Student: What surface of the target does this binder cover?

Tutor: A mostly helical patch, with adjoining loops, on the transcriptional regulator SlyA from Brevibacillus. It mixes charged and nonpolar side chains, and the 88-residue minibinder meets it mainly with its fourth helix. All structures and changes in binding here are computed, not measured.

Student: The target sequence is: MTKQIVSEDSIGFMLGQTYRKIVYLLSSRLKDFDITTEQFSLLYQLDKQDGINQKELAHRTSKDQPSTTRILDALYKKGLIHKKTSENDRRAFLLFLTDAGKEMVKQTLPIEQQTIQEALQNISDADLAFMKQLLQQMSENAQKQIES

The starting binder is: SRPAADRELARRIERMRELLDELEALLAAGGSRDEARRPARAFRALVTSDGAKRAVSESGDEKARQQFWLLRIAFGKAVRENGINVRQ

Predicted complex (target, then binder):
């Protein structure tokens, strides 16, 4: 049996290209709201659960802390988030959406959902579930190597 | 300064409201995407300028900063729902 060798560059290139195309499409649609896809991601996570610190938010978005800090600073200057000093850690801020931040998610989340639905066109529910399982396994495999 | 940035931000918010009102009035009257493009592009130019960025970032008025972005969100909704091209 001949094993088809797929270089990590080929698999990584395919994953990266698919992601970049989806992000490009979403980014173009978010331009009407003048936020980036990175800003959207942080706002969405805070819409799901606010009152979390920056470390937790960075983890949920798979971003390093300096990048998370930069994006949060931009969101704060836009008036889309606000911060409260944590009683348990004087150097940590708990992060919350403002009313404008909540309205931003309300208007932009359907755009993200539509973009994803278009990317999933002609993919059955069964194939989507299987694809999610494979992506989760790949993510776990990579995480184990990061932690080793 | 904070007072100068506050005054500049207030002036920009007033102009943003005027342009958004104009855009919405055109759309309510059955105006085409082409007719709506002028006030929409004026709005976008107003809010993306370096002067707007400085006024928002330097203002100490958090409520004004939120209002600025609430108006930008309303604008984004209007242009997207009506297929108005503001990037040309």
């Amino acid at each position: 049996m001949t094993k088809q060798i797929v270089s990590e560059d080929s698999i990584g290139f395919m994953l990266g290209q698919t992601y970049r195309k989806i992000v490009y499409l979403l980014s173009s649609r978010l331009k009407d709201f003048d936020i980036t896809t990175e800003q959207f991601s942080l706002l969405y996570q805070l819409d799901k659960q606010d009152g979390i610190n920056q470390k937790e938010l960075a983890h949920r978005t798979s971003k390093d802390q300096p990048s998370t800090t930069r994006i949060l600073d931009a969101l704060y200057k836009k008036g889309l988030i606000h911060k409260k000093t944590s009683e348990n850690d004087r150097r940590a801020f708990l992060l919350f959406l403002t009313d404008a931040g909540k309205e931003m998610v309300k208007q932009t989340l359907p755009i993200e959902q539509q973009t994803i639905q278009e990317a999933l066109q002609n993919i059955s529910d069964a194939d989507l579930a299987f694809m999610k399982q494979l992506l989760q396994q790949m993510s776990e495999n990579a995480q184990k190597q990061i932690e080793s | 300064s904070r007072p100068a940035a506050d005054r500049e931000l207030a002036r920009r918010i007033e102009r943003m409201r005027e342009l958004l009102d104009e855009l919405e009035a055109l759309l309510a009257a059955g105006g085409s995407r082409d007719e709506a493009r002028r006030p929409a592009r004026a709005f976008r130019a107003l809010v993306t300028s370096d002067g707007a960025k400085r006024a928002v970032s330097e203002s100490g008025d958090e409520k004004a900063r939120q209002q600025f972005w609430l108006l930008r969100i309303a604008f984004g909704k209007a242009v997207r729902e009506n297929g108005i091209n503001v990037r040309q």

Each design mutates the parent, the best binder so far. Does G76R make it stick better?

Tutor: No, predicted binding is far worse. Binder G76, in helix 4, just grazes target D32 and F33. With arginine there is no reliable bound structure, perhaps for lack of room.

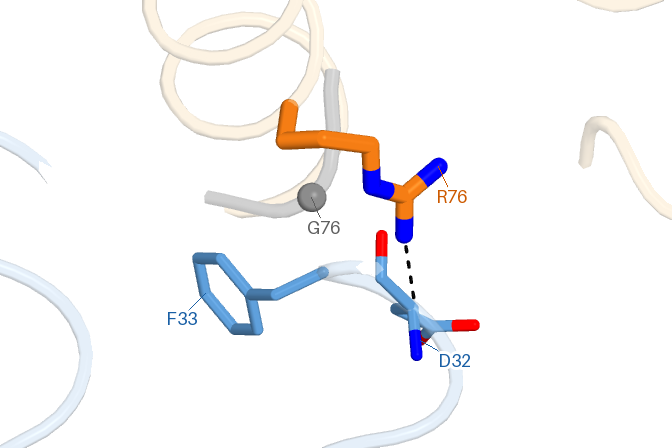
G76R near target D32 and F33, with the old residue gray, the new one orange and target residues blue. Throughout, dashed lines are the polar contacts of just the one model drawn; the text follows the consensus of the predictions, so the two can differ.

Student: Explain what W69Y does.

Tutor: It greatly enhances predicted binding and becomes the parent. The helix 4 tryptophan lay against target D34, K78 and M104, hydrogen bonding to the K78 backbone. Tyrosine keeps the D34 and K78 contacts and hydrogen bonds to D34 instead, so its hydroxyl probably suits that carboxylate. Binder R65 also gains a hydrogen bond to the target K77 backbone, and binder Q66 reaches target G79.

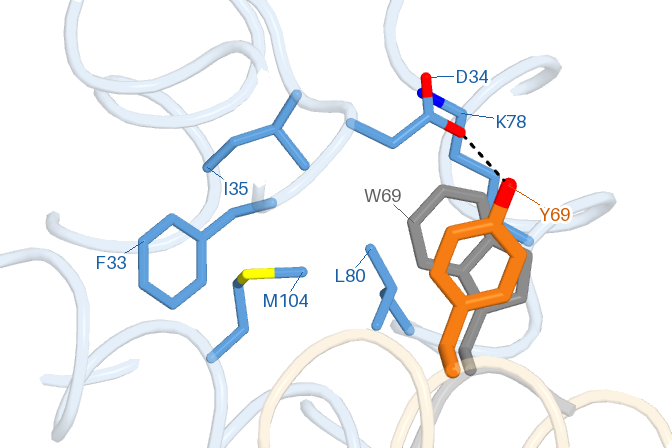
W69Y among target F33, D34, I35, K78, L80 and M104.

Student: Does L70F help or harm?

Tutor: It harms predicted binding, so leucine stays. This helix 4 leucine rests on target A100 and E103, and phenylalanine adds D99. Touching more residues need not mean fitting better.

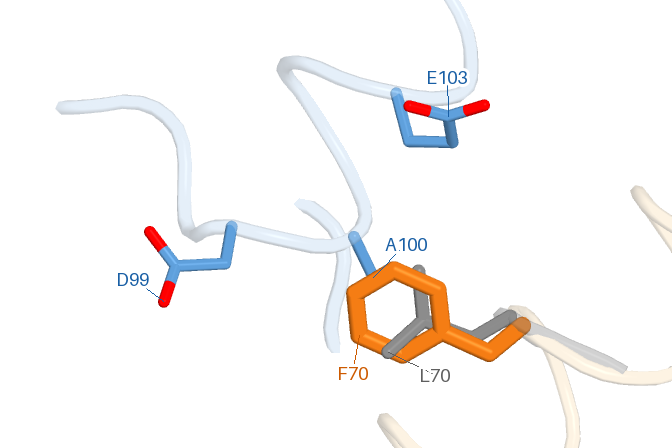
L70F beside target D99, A100 and E103.

Student: Is V56L a stronger binder?

Tutor: No, it is expected to bind about as well, and is not kept. The helix 3 valine only brushes target K77, and leucine makes no lasting contact, so little seems at stake.

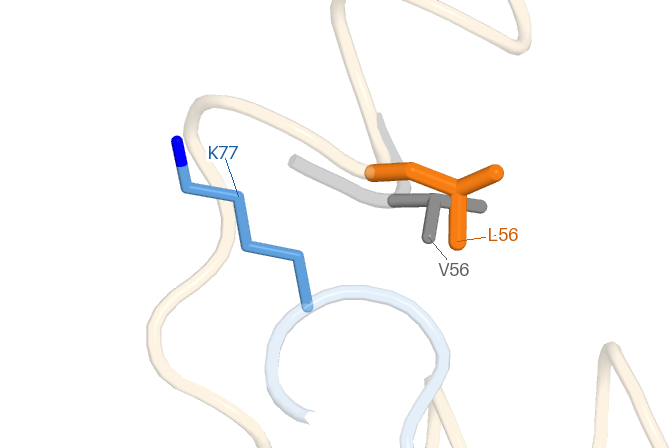
V56L near target K77.

Student: What is your verdict on E62D+Q66K+K77R?

Tutor: A major hindrance, by prediction. In the parent's helix 4, E62 hydrogen bonds to target Y76, Q66 meets target G79, T98 and A100, and K77 meets target Q107. The variant has no dependable placement, and no single mutation can be blamed.

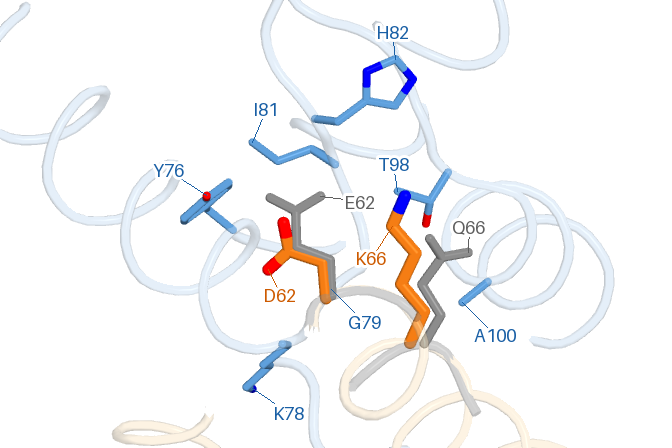
Q66K and E62D overlaid on the parent's pose, near target Y76, G79, T98 and A100.

Student: Is R87T predicted to strengthen or weaken binding?

Tutor: Neither, and the parent stands. Binder R87, in a loop near the chain's end, touches target K31 and forms a salt bridge with D32. Threonine gives up both, so they appear dispensable.

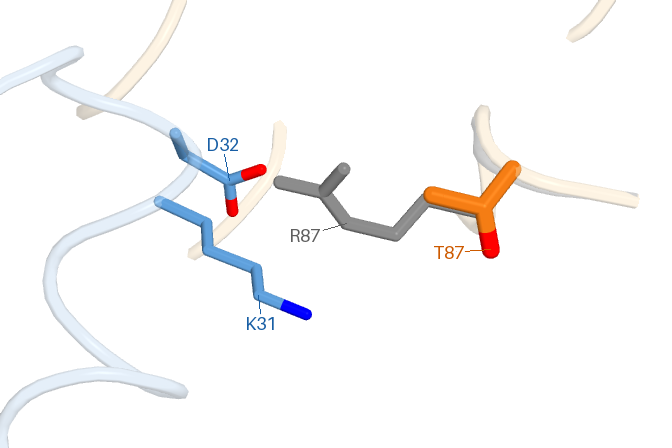
R87T near target K31 and D32.

Student: Does reversing the charge with R87E improve binding?

Tutor: No, predicted binding stays roughly where it was, and R87 remains. Glutamate pairs with target K31 in place of arginine's pairing with D32, apparently an even trade.

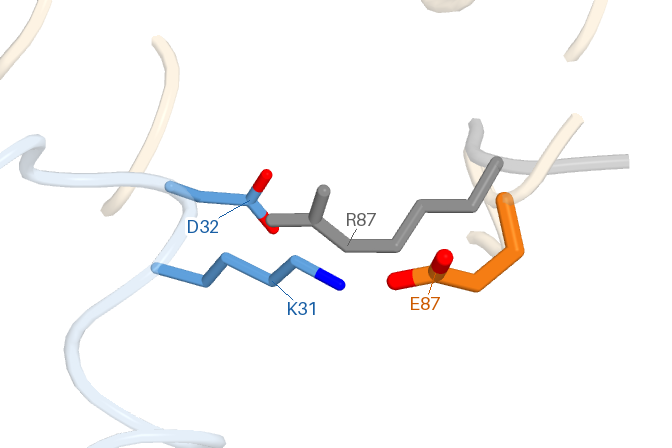
R87E beside target K31 and D32.

Student: What does R72A do?

Tutor: It severely impairs modelled binding. Binder R72, in helix 4, lies against target D34 and forms a salt bridge with it. Alanine merely skims target D32, and binder V79 loses its hold on D32 too. The pairing with D34 looks like an anchor.

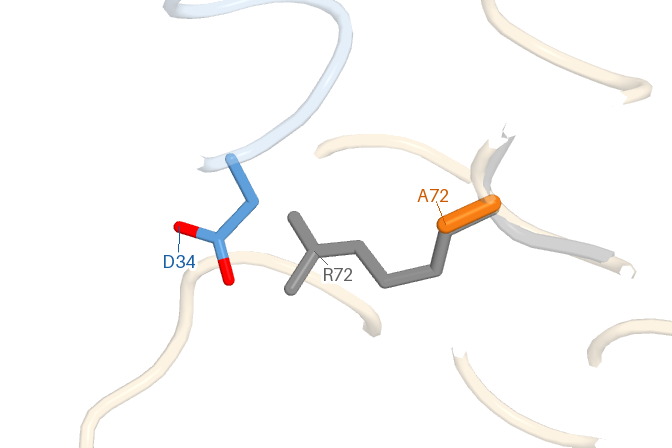
R72A near target D34.

Student: Does Q66L help or harm?

Tutor: It does great harm in the prediction, leaving no credible complex. Glutamine sat by target G79, T98 and A100. Leucine branches earlier and its side chain cannot hydrogen bond, which may suit this partly polar spot poorly.

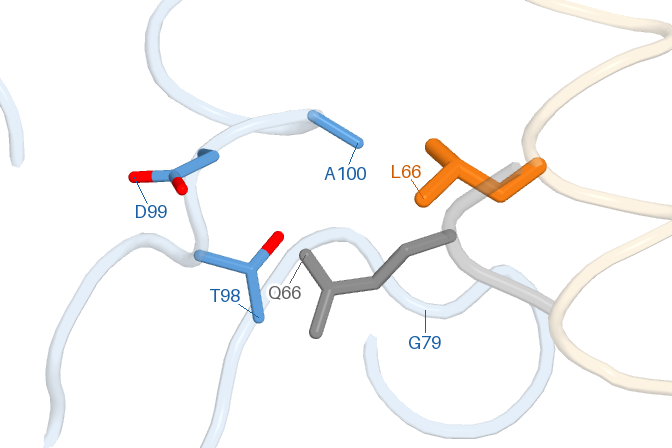
Q66L beside target G79, T98, D99 and A100.

Student: Is E62M+R65E+G76L stronger?

Tutor: No, it is predicted to be much weaker. Methionine touches target Y76 without E62's hydrogen bond. Glutamate loses R65's hydrogen bond to the target K77 backbone, and leucine presses against target D32 and F33. Binder Q66 and V79 lose contacts too. The lost hydrogen bonds or the added bulk could be responsible.

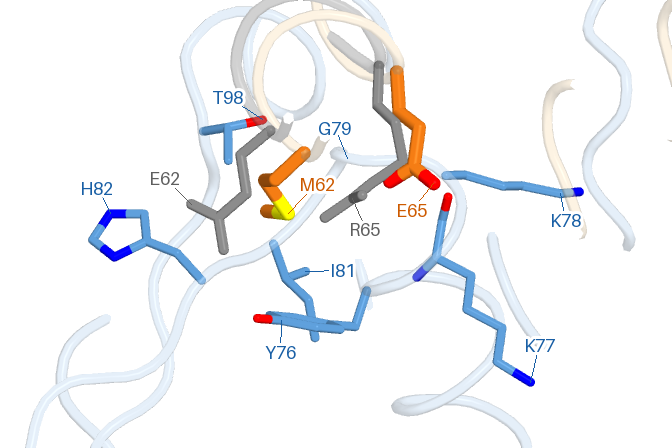
R65E and E62M near target Y76, K77, K78 and G79.

Student: And your verdict on E62S+Q66R+R80W?

Tutor: A serious predicted hindrance, with no trustworthy bound arrangement. Besides changing E62 and Q66, it replaces helix 4's R80, which touches target I111 and hydrogen bonds to Q114, though it sits near the like-charged R29. The effects cannot be separated.

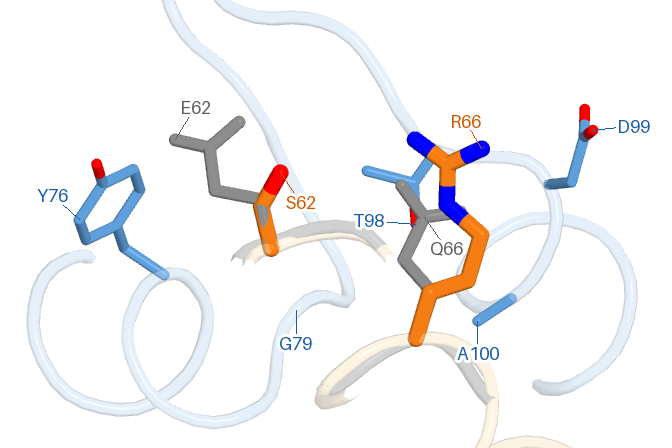
Q66R and E62S overlaid on the parent's pose, near target Y76, G79, T98, D99 and A100.

Student: Does R87D strengthen or weaken binding?

Tutor: It is predicted to strengthen it, giving a new parent. Aspartate trades the salt bridge with target D32 for one with K31. Glutamate did that without benefit, so the advantage may lie in accompanying shifts. Binder R44, in helix 2, now pairs with D32 despite approaching the positive K31, and binder F75 replaces V79 against D32.

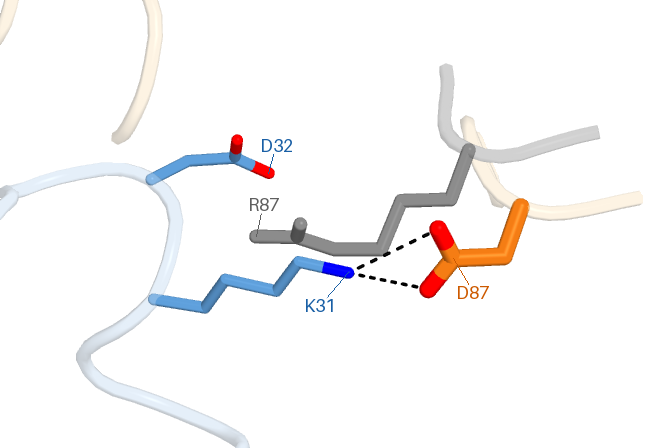
R87D beside target K31 and D32.

Student: Does L70I+V79L+D87W stick better?

Tutor: No, computed binding is worse. Isoleucine keeps target A100 but loses E103, while leucine in helix 4 settles against target D32. Tryptophan touches target K31 and hydrogen bonds to D32, but the K31 salt bridge goes, as do the D32 contacts of binder R44 and F75. Losing that network plausibly contributes.

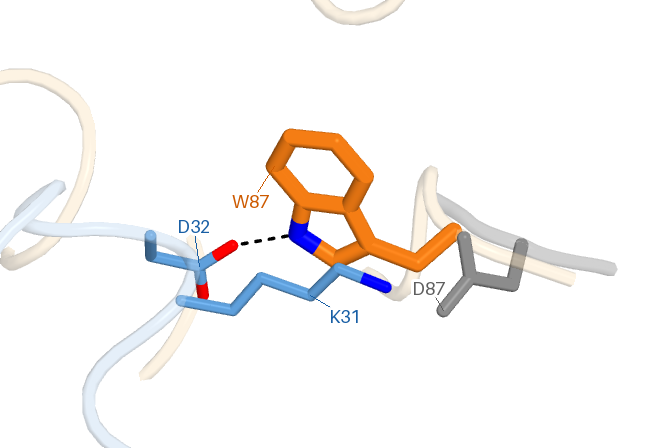
D87W beside target K31 and D32.

Student: What does L70F do in this parent?

Tutor: It again impairs predicted binding. The ring adds target D99 to A100 and E103, while binder Q66 leaves target G79 and hydrogen bonds to the A100 backbone. These contacts do not explain the decline.

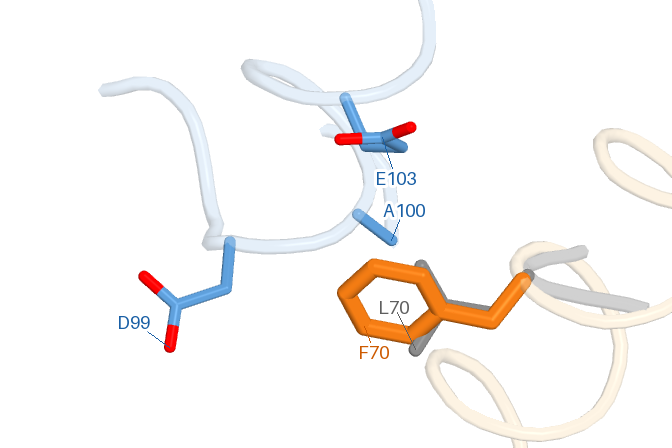
L70F near target D99, A100 and E103.

Student: Does Y69E+K77G+N85D help or harm?

Tutor: It harms predicted binding badly, and no convincing complex emerges. Binder Y69 lay against target D34, K78 and L80, binder K77 touched target Q107, and loop residue N85 had no persistent partner. Glutamate may repel D34, and glycine may loosen the helix, but neither is isolated.

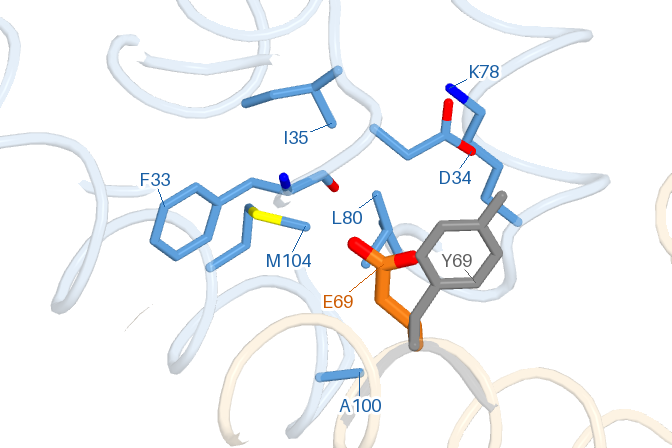
Y69E overlaid on the parent's pose, among target F33, D34, K78 and L80.

Student: Is L70E+F75S+R80L a stronger binder?

Tutor: No, the prediction is far weaker, with the binder's placement uncertain. In helix 4, L70 met target A100 and E103, F75 met D32, and R80 met I111 and Q114. An acid beside target E103 is one suspect, and losing the F75 ring is another.

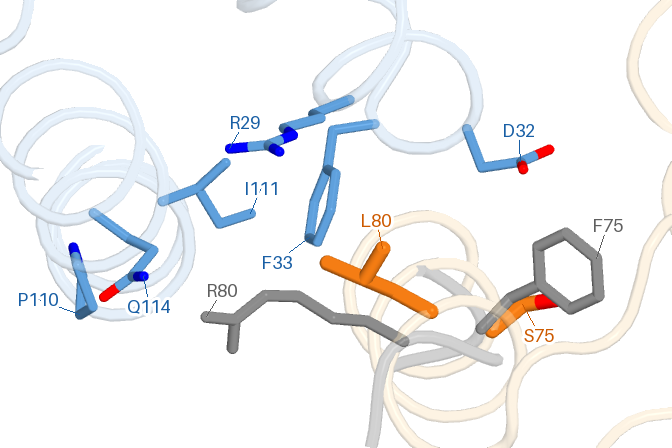
R80L and F75S near target R29, D32, F33, I111 and Q114.

Student: Is Q66E a help or a hindrance?

Tutor: Neither, really, in the model, so Q66 stays. Glutamate leaves target G79 and T98 but keeps A100 and hydrogen bonds to the backbones of D99 and A100. Repulsion from the D99 side chain may offset that gain. Unlike leucine, it preserves glutamine's shape and polarity.

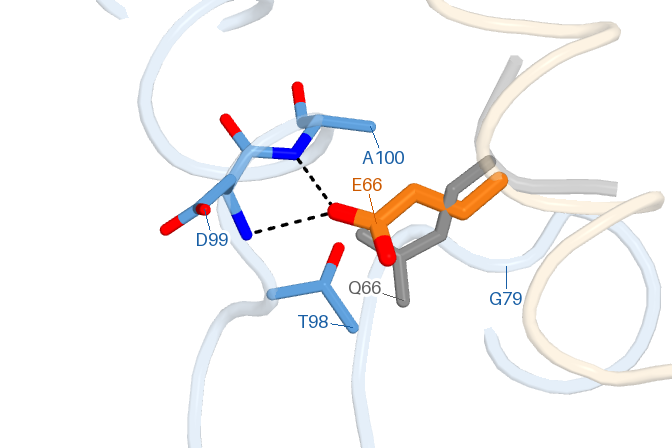
Q66E beside target G79, T98, D99 and A100.

Student: Does R44Y strengthen or weaken binding?

Tutor: It is predicted to weaken it. Tyrosine hardly reaches target K31 and cannot keep the salt bridge with D32, and binder F75 cedes its D32 contact to V79. This suggests arginine's bridge outweighs its repulsion from K31.

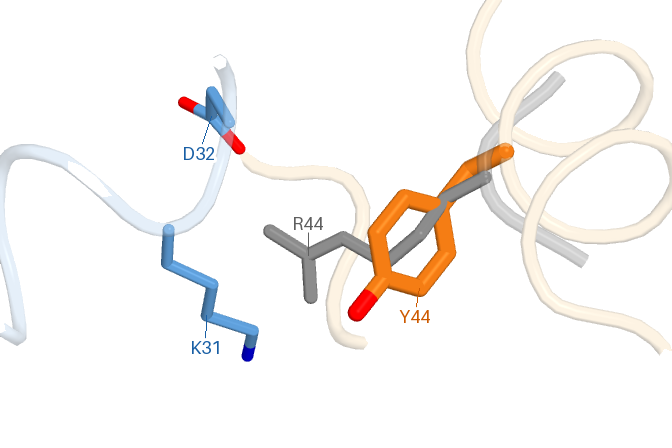
R44Y near target K31 and D32.

Student: Does S57E+L70F+R80F make the binder stick better?

Tutor: Yes, it improves predicted binding and is kept. In helix 3, glutamate rests against target K77, which serine only grazed. Phenylalanine 80 gives up the hydrogen bond to target Q114 but lies across R29, I111 and Q114, with no positive charge to oppose R29. Phenylalanine 70 again adds target D99. Binder R65 now meets target K78 and G79, and Q66 shifts from G79 to a hydrogen bond with the A100 backbone. Since L70F alone was unfavorable twice, the gain probably comes from the other mutations or the combination.

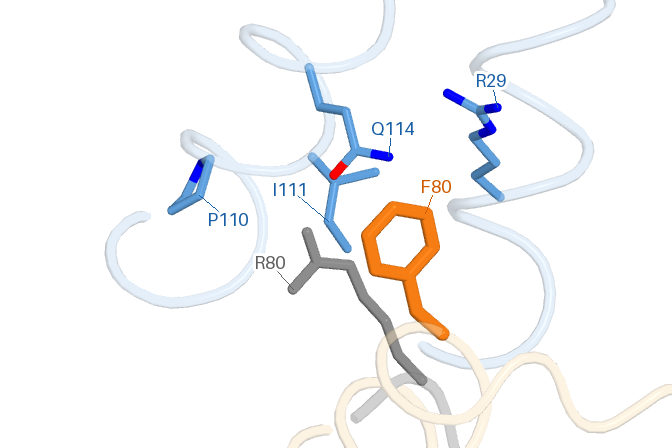
R80F beside target R29, P110, I111 and Q114.

Student: Which design is best overall?

Tutor: That one, carrying S57E+W69Y+L70F+R80F+R87D. It is predicted to bind far better than the start, with a confidently modelled interface.

Its sequence is: SRPAADRELARRIERMRELLDELEALLAAGGSRDEARRPARAFRALVTSDGAKRAVEESGDEKARQQFYFLRIAFGKAVFENGINVDQ

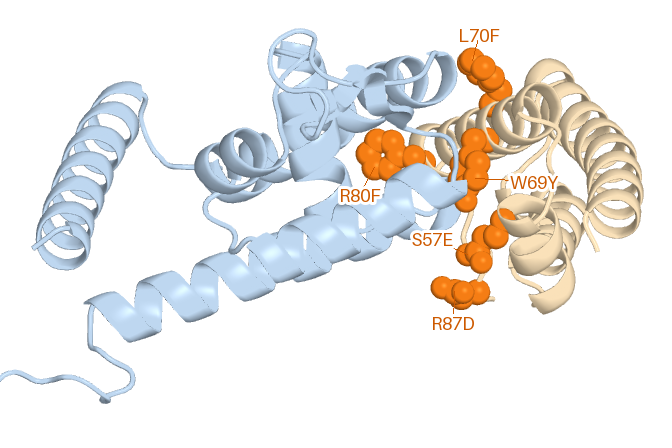
The final complex, with the target pale blue, the binder pale orange and side chains that differ from the start as orange spheres.

Student: So what does this target want from a binder?

Tutor: The predictions favor tyrosine at binder position 69 and arginine at 72, both engaging target D34. They favor aspartate at 87 and arginine at 44, pairing with target K31 and D32 respectively, and a polar glutamine or glutamate at 66. Binder I73 sits against target F33, E103, M104 and Q107, though no design varies it. Glutamate at 57 and phenylalanine at 80 are supported only together with L70F, and leucine is otherwise preferred to phenylalanine at 70.

The predictions argue against bulk at 76, leucine at 66, and removing the arginines at 44 or 72. Every design that changes binder E62 also fares poorly, though always alongside other mutations.